Client: The target is a STAS domain-containing protein from Rhodobacterales: MRIAKMTTETQKHTLDLPNAFADLDPLVAFLNASRDKAVEVDCSKVAVMPSRCLQLLLGAEQQWRSEGLGFSVTNVNEGCRKSLTLLGLEPNRFEDEETV

The starting design is a 78-residue minibinder: QFFIKFFQQDFNLISRMIPALSEYMSEEAYKKLEKYRKELKRILDSKDPEENISKIISLINKIPSEISKVLEKVLKKQ

Structure prediction before any mutation:
């Protein structure tokens, strides 16, 4: 599906994180290359979300949204949710609207 | 120059993560992480945090490294 230009070009990166020590250079490179575009970060291959990865994602989310750009974290799996809970966040932190 | 606001955001996240993991770590590991967190807070709250930028960077890297060790133990059931 194609949408109007300004914030609709979505760049997608699939995180491949087999453990809590995984190399985050690919994620950093992707974010730097996508700074002026909407971003989707796919978590389908995450076994463990390292705390540094979470710091990067939360910082990027804030930066992109402050610039009026889309930023989403998708396909959050059980390994990612367990990591989020252990790190003090809601396991659905990156999912659709969470309202109580 | 440097980005004290950026380091403050990292500190805020770390301050939530340590107590969240406290039940999964030894008393010694918890005290170590709390010592690092308190030192980082002291530097960030000082009049000239920029004078200690290398220590800030060291602490910002040490804490997540220790947290990763706890995550691996818990998730692998070591």
């Amino acid at each position: 599906m194609r949408i109007a230009k300004m914030t609709t070009e979505t760049q997608k990166h699939t995180l491949d994180l087999p453990n809590a020590f995984a190399d985050l250079d690919p994620l950093v490179a992707f974010l730097n290359a996508s700074r002026d575009k909407a971003v989707e970060v796919d978590c389908s291959k995450v076994a463990v979300m390292p705390s540094r990865c979470l710091q990067l994602l939360l910082g990027a989310e804030q930066q992109w949204r402050s610039e009026g750009l889309g930023f989403s974290v998708t396909n959050v799996n059980e390994g990612c949710r367990k990591s989020l809970t252990l790190l003090g966040l809601e396991p659905n932190r990156f999912e659709d609207e969470e309202t109580v | 120059q440097f980005f004290i606001k950026f380091f403050q955001q990292d500190f805020n996240l770390i301050s939530r993560m340590i107590p969240a993991l406290s039940e999964y770590m030894s008393e010694e590991a918890y005290k170590k992480l709390e010592k690092y967190r308190k030192e980082l807070k002291r530097i960030l709250d000082s009049k000239d945090p920029e004078e200690n930028i290398s220590k800030i960077i060291s602490l910002i890297n040490k804490i997540p490294s220790e947290i990763s060790k706890v995550l691996e133990k818990v998730l692998k059931k070591q």

Where do they meet?

Consultant: The site includes the target's helical stretches S51 to Q63 and K82 to L87, plus loop residues N19 to F21, V48 to P50 and G88. The binder approaches mainly with helices 1 and 3. Every effect comes from comparing modelled complexes, so structures and outcomes alike are computed, not measured. Each design mutates the best so far, the incumbent.

Client: Is the binder with Q9T+I60Y+S68F+L75W predicted to be weaker or stronger?

Consultant: Weaker. Originally, binder Q9, S68 and the I60 backbone hydrogen-bond to target Q62, A20 and R52 respectively, while binder L75 lies against target V48, K82 and L86. The variant cannot be placed reliably. The new aromatics may crowd the interface, but no single mutation can be blamed.

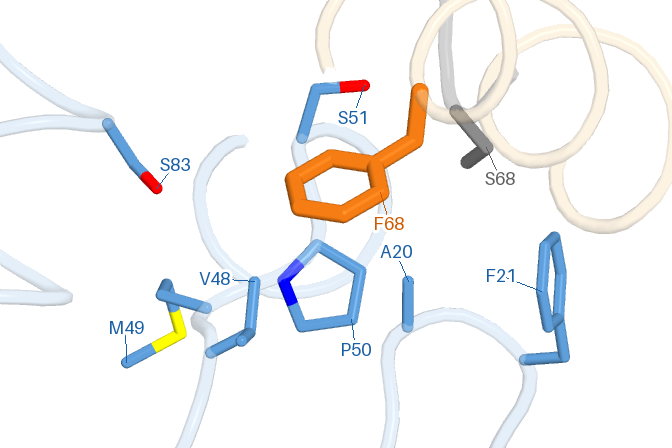
S68F near target A20, F21, P50 and S51, with the old side chain gray, the new one orange and target residues blue. The close-ups each come from a single predicted structure, whose polar contacts are dashed; the text goes by what most predictions agree on, which may be fewer bonds.

Client: Where does P64T land relative to the incumbent?

Consultant: Above it in the predictions, so it becomes the incumbent. Either residue rests against target R52, and binder D10 loses its hydrogen bond to target Q55, so the contacts don't explain the gain. Proline lacks a backbone NH, and replacing it may let helix 3 form more regularly.

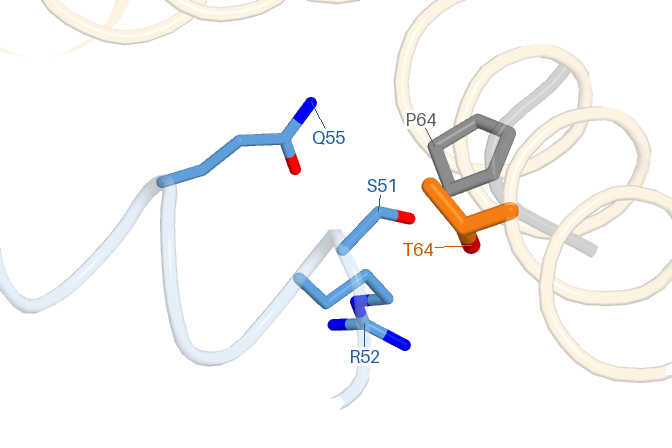
P64T beside target S51, R52 and Q55.

Client: Compare L13K with the incumbent: which should bind more tightly?

Consultant: The incumbent, by a wide predicted margin. Binder L13, on helix 1, nestles against target Q55 and L58; with lysine, no dependable binding arrangement emerges. Burying a charge beside a leucine is probably too costly.

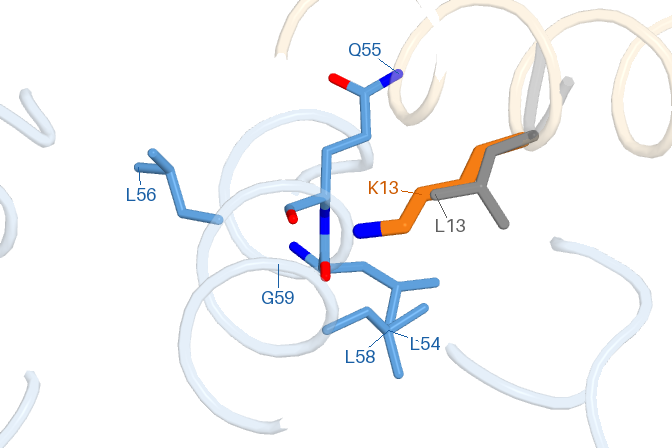
L13K laid onto the earlier design's pose, near target L54, Q55 and L58.

Client: Weaker or stronger with N61K?

Consultant: Weaker, as modelled. Binder N61, on helix 3, hydrogen-bonds to target R52, whereas lysine finds no lasting partner and may be repelled by the arginine. Binder D10 and I60 pick up contacts with that arginine, but binder Y24 leaves target L86.

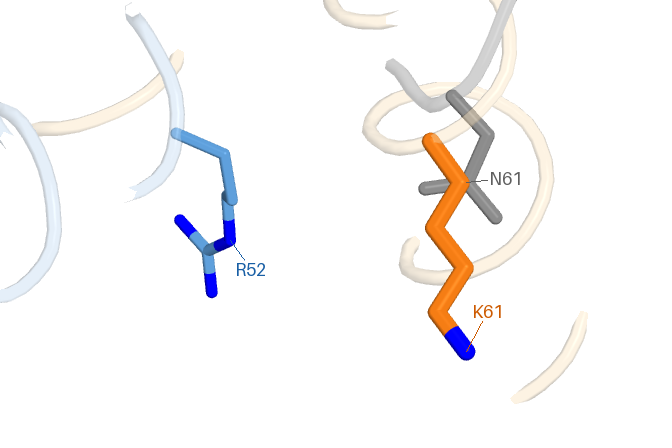
N61K beside target R52.

Client: Where does S68D land?

Consultant: Far above the incumbent in the predictions, and it takes over. Serine, on helix 3, touches target A20 and F21 and hydrogen-bonds to the A20 backbone. Aspartate instead sits against target P50 and S51, hydrogen-bonding to both the backbone and side chain of S51. A carboxylate suits the exposed NH groups where a helix begins, which plausibly outweighs losing the binder's N61 bond to target R52 and its M17 contact with target L54.

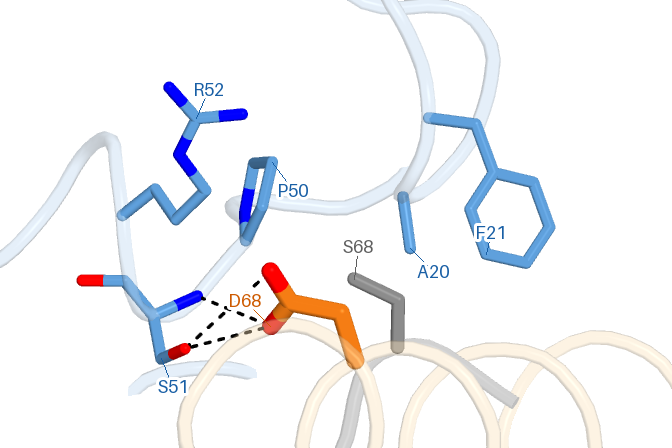
S68D among target A20, F21, P50, S51 and R52.

Client: Which should bind more tightly, F2M+R16K+A20I+D68E or the incumbent?

Consultant: The incumbent is predicted to. On helix 1, M2 drops a faint contact with target Q63, K16 gives up arginine's hydrogen bond to the target G88 backbone, and I20 leans on target L86. Binder E68 keeps the bonds to target S51 and also reaches target A20, F21 and the R52 backbone. The lost arginine bond or the longer acid might be responsible, but neither is isolated.

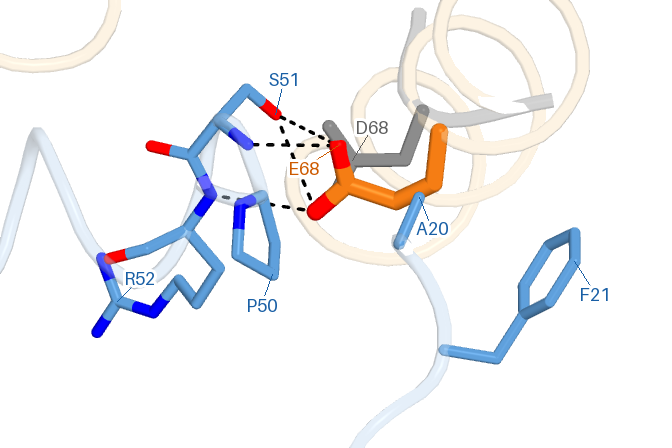
D68E among target A20, F21, P50, S51 and R52.

Client: Is F2Y+L13M+L71F+L75F weaker or stronger?

Consultant: Much weaker by prediction, with no trustworthy pose. Binder F2 only grazes the target, but the leucines are central: L13 meets target L54, Q55 and L58, while L71 and L75 cover target V48 and L86. Rigid rings may fit that surface poorly, though the mutations cannot be separated.

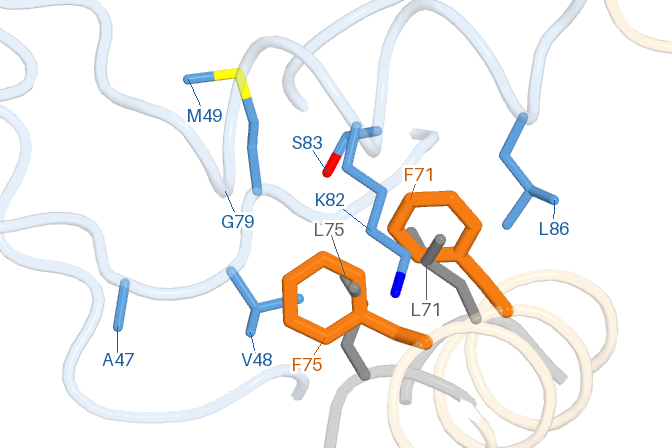
L71F and L75F near target V48, K82, S83 and L86.

Client: Where does I14A land?

Consultant: On par in the models, so the incumbent stays. Binder I14 just brushes target Q55, and alanine loses that touch, while binder F6 settles against target G59 and Q62. The isoleucine appears to contribute little.

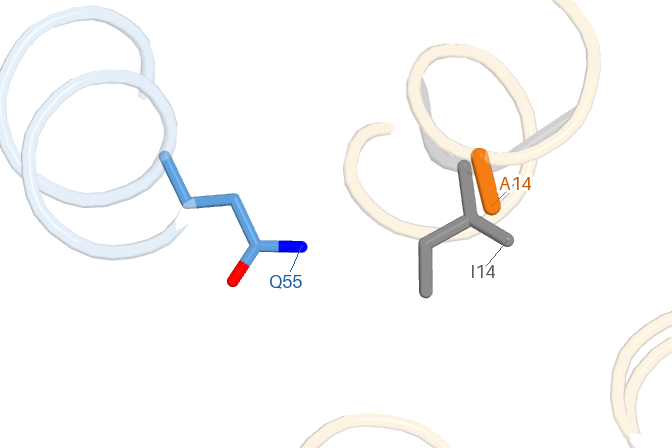
I14A beside target Q55.

Client: Compare L13F with the incumbent: which is tighter?

Consultant: The predictions favor the incumbent. Phenylalanine keeps target L58 and reaches target L89, but gives up leucine's contacts with L54 and Q55. A new salt bridge from binder D68 to target R52 doesn't compensate. Together with L13K, this suggests that shape matters here as well as hydrophobicity.

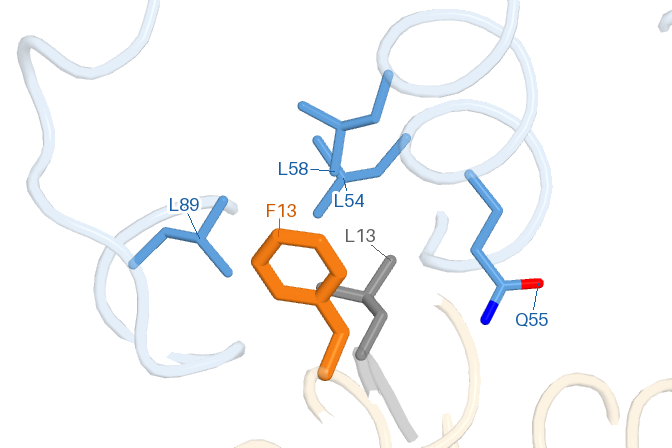
L13F among target L54, Q55, L58 and L89.

Client: Weaker or stronger with E72Q?

Consultant: Neither, as computed, and it is not kept. Both side chains lie along target N19 and F21, with a hydrogen bond to the target A20 backbone; glutamine also rests against A20. This helix 3 position seems not to need a charge.

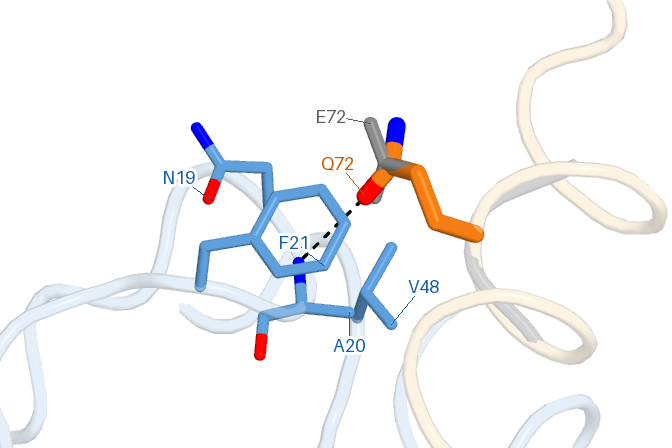
E72Q near target N19, A20, F21 and V48.

Client: Where does the binder's A20D land?

Consultant: Far below the incumbent in the predictions. The helix 1 alanine lightly touches target L86, L87 and G88, and aspartate sits against G88. A carboxylate probably pays heavily for shedding water beside leucines and the backbone carbonyls that end a helix, the reverse of its setting at binder position 68.

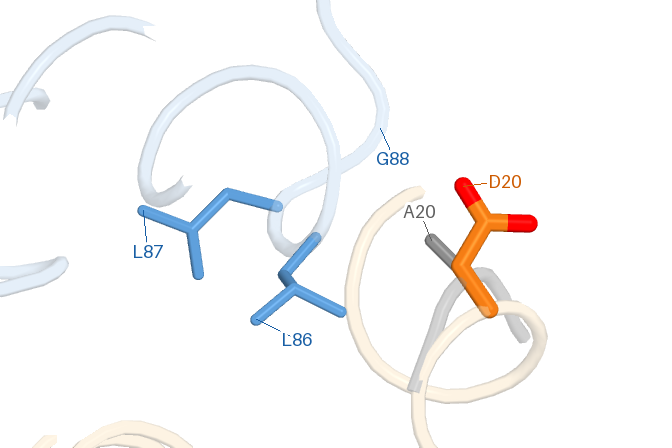
Binder A20D beside target L86, L87 and G88.

Client: Which should bind more tightly, F6L or the incumbent?

Consultant: Neither; the models look equivalent, so F6 stays. That helix 1 ring skims target Q63, and leucine makes no persistent contact. There is apparently little to lose at this edge.

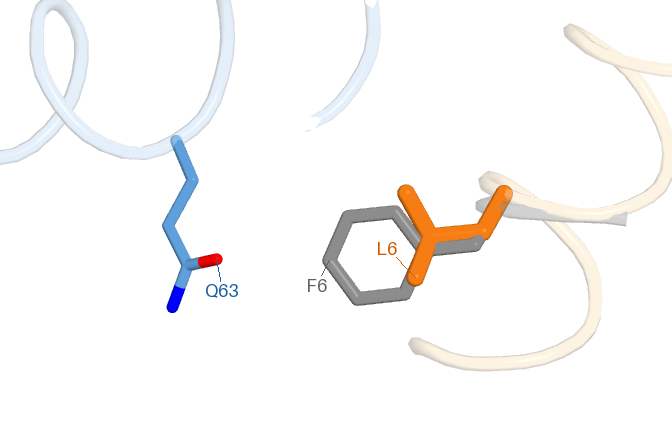
F6L beside target Q63.

Client: Is D10A weaker or stronger?

Consultant: Neither is predicted, and the incumbent holds. Binder D10 lies against target Q55, while alanine hydrogen-bonds to it through the backbone. Binder D68 also gains a salt bridge to target R52. The acid at position 10 looks dispensable.

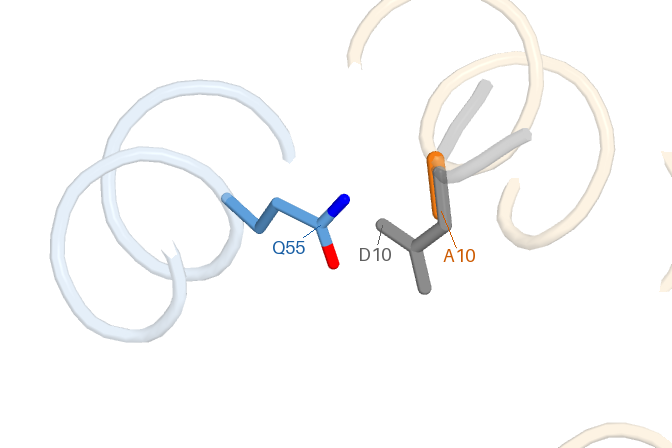
D10A beside target Q55.

Client: Where does T64S land?

Consultant: Level with the incumbent as modelled, so threonine remains. Serine keeps the contact with target R52 and adds hydrogen bonds to target Q55 and, through its own backbone, S51. Binder M17 replaces L13 against target L54. The tie fits the idea that removing proline matters more than which small polar residue follows.

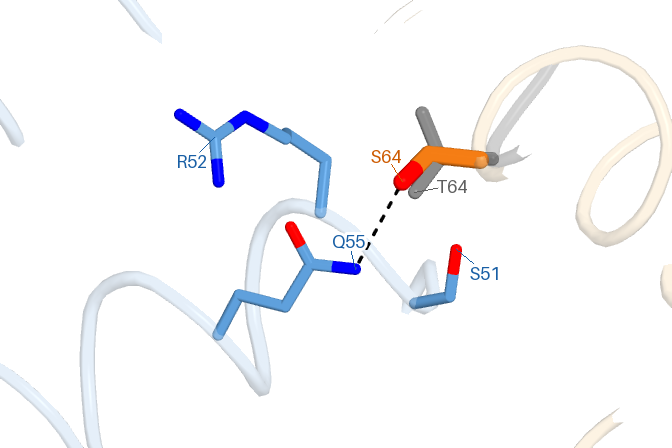
T64S beside target S51, R52 and Q55.

Client: Compare Q78D with the incumbent: which is tighter?

Consultant: Neither, by prediction, so nothing changes. The binder's terminal glutamine hardly reaches target K82, and aspartate forms no stable contact despite the opposite charge. The chain end may be too mobile to hold a salt bridge.

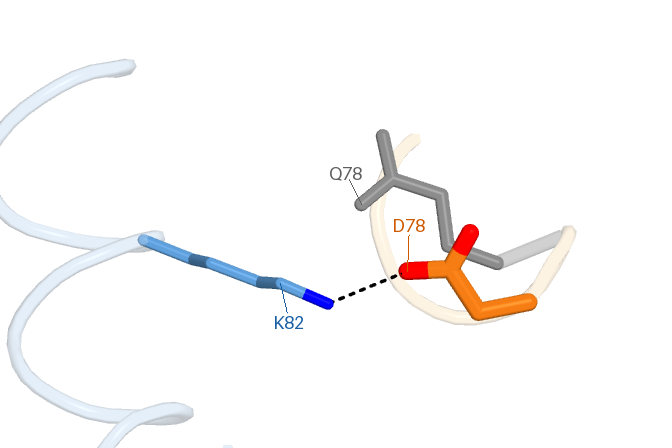
Q78D beside target K82.

Client: Weaker or stronger with Q9L+F11E+S26T+E72Q?

Consultant: Predicted stronger, and all are carried forward. Binder position 9 still only grazes target L58, G59 and Q62, positions 11 and 26 still have no steady partner, and Q72 keeps the bond to the target A20 backbone. Elsewhere, binder F6 gains contact with target G59 and Q63, and the binder's D10 backbone bonds to target Q55. The binder loses its L13 contact with target L54 and its K76 bond to target P18. Helix 1 may seat better, but the cause is unresolved; E72Q alone makes no clear difference.

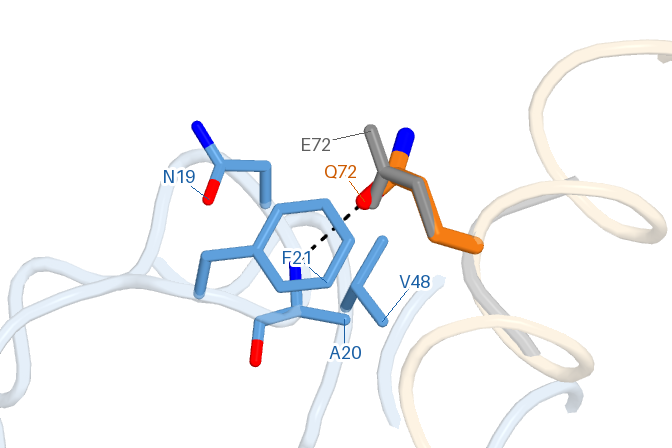
E72Q near target N19, A20, F21 and V48.

Client: Which design is best overall?

Consultant: That one, with Q9L+F11E+S26T+P64T+S68D+E72Q. It has a confidently modelled interface and is predicted to bind far better than the start: QFFIKFFQLDENLISRMIPALSEYMTEEAYKKLEKYRKELKRILDSKDPEENISKIISLINKITSEIDKVLQKVLKKQ

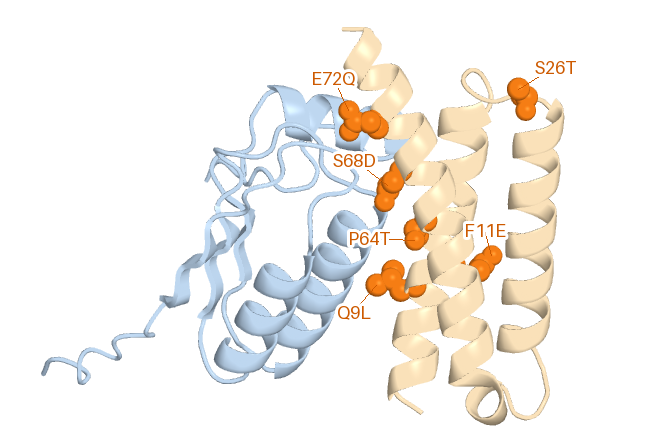
The final complex, with the target pale blue, the binder pale orange and side chains that differ from the start as orange spheres.

Client: What does this target want from a binder?

Consultant: The predictions favor a hydrophobic face with a well-placed acid. Binder L13 and M17 cover the target helix from S51 to L58, and leucine is the preferred residue tried at 13. Binder L21, Y24, L71, V74 and L75 gather around target L86. Aspartate at binder position 68, bonding to target S51, gives the largest predicted single gain. Threonine or serine suits binder position 64, and glutamine or glutamate at 72 reaches the target A20 backbone. Binder positions 6, 10, 14 and 78 tolerate the changes tried.

The predictions disfavor lysine or phenylalanine at binder position 13, aspartate at 20, lysine at 61 and proline at 64. Aromatics at 68, 71 and 75 also deserve caution, although that evidence comes only from combined mutations.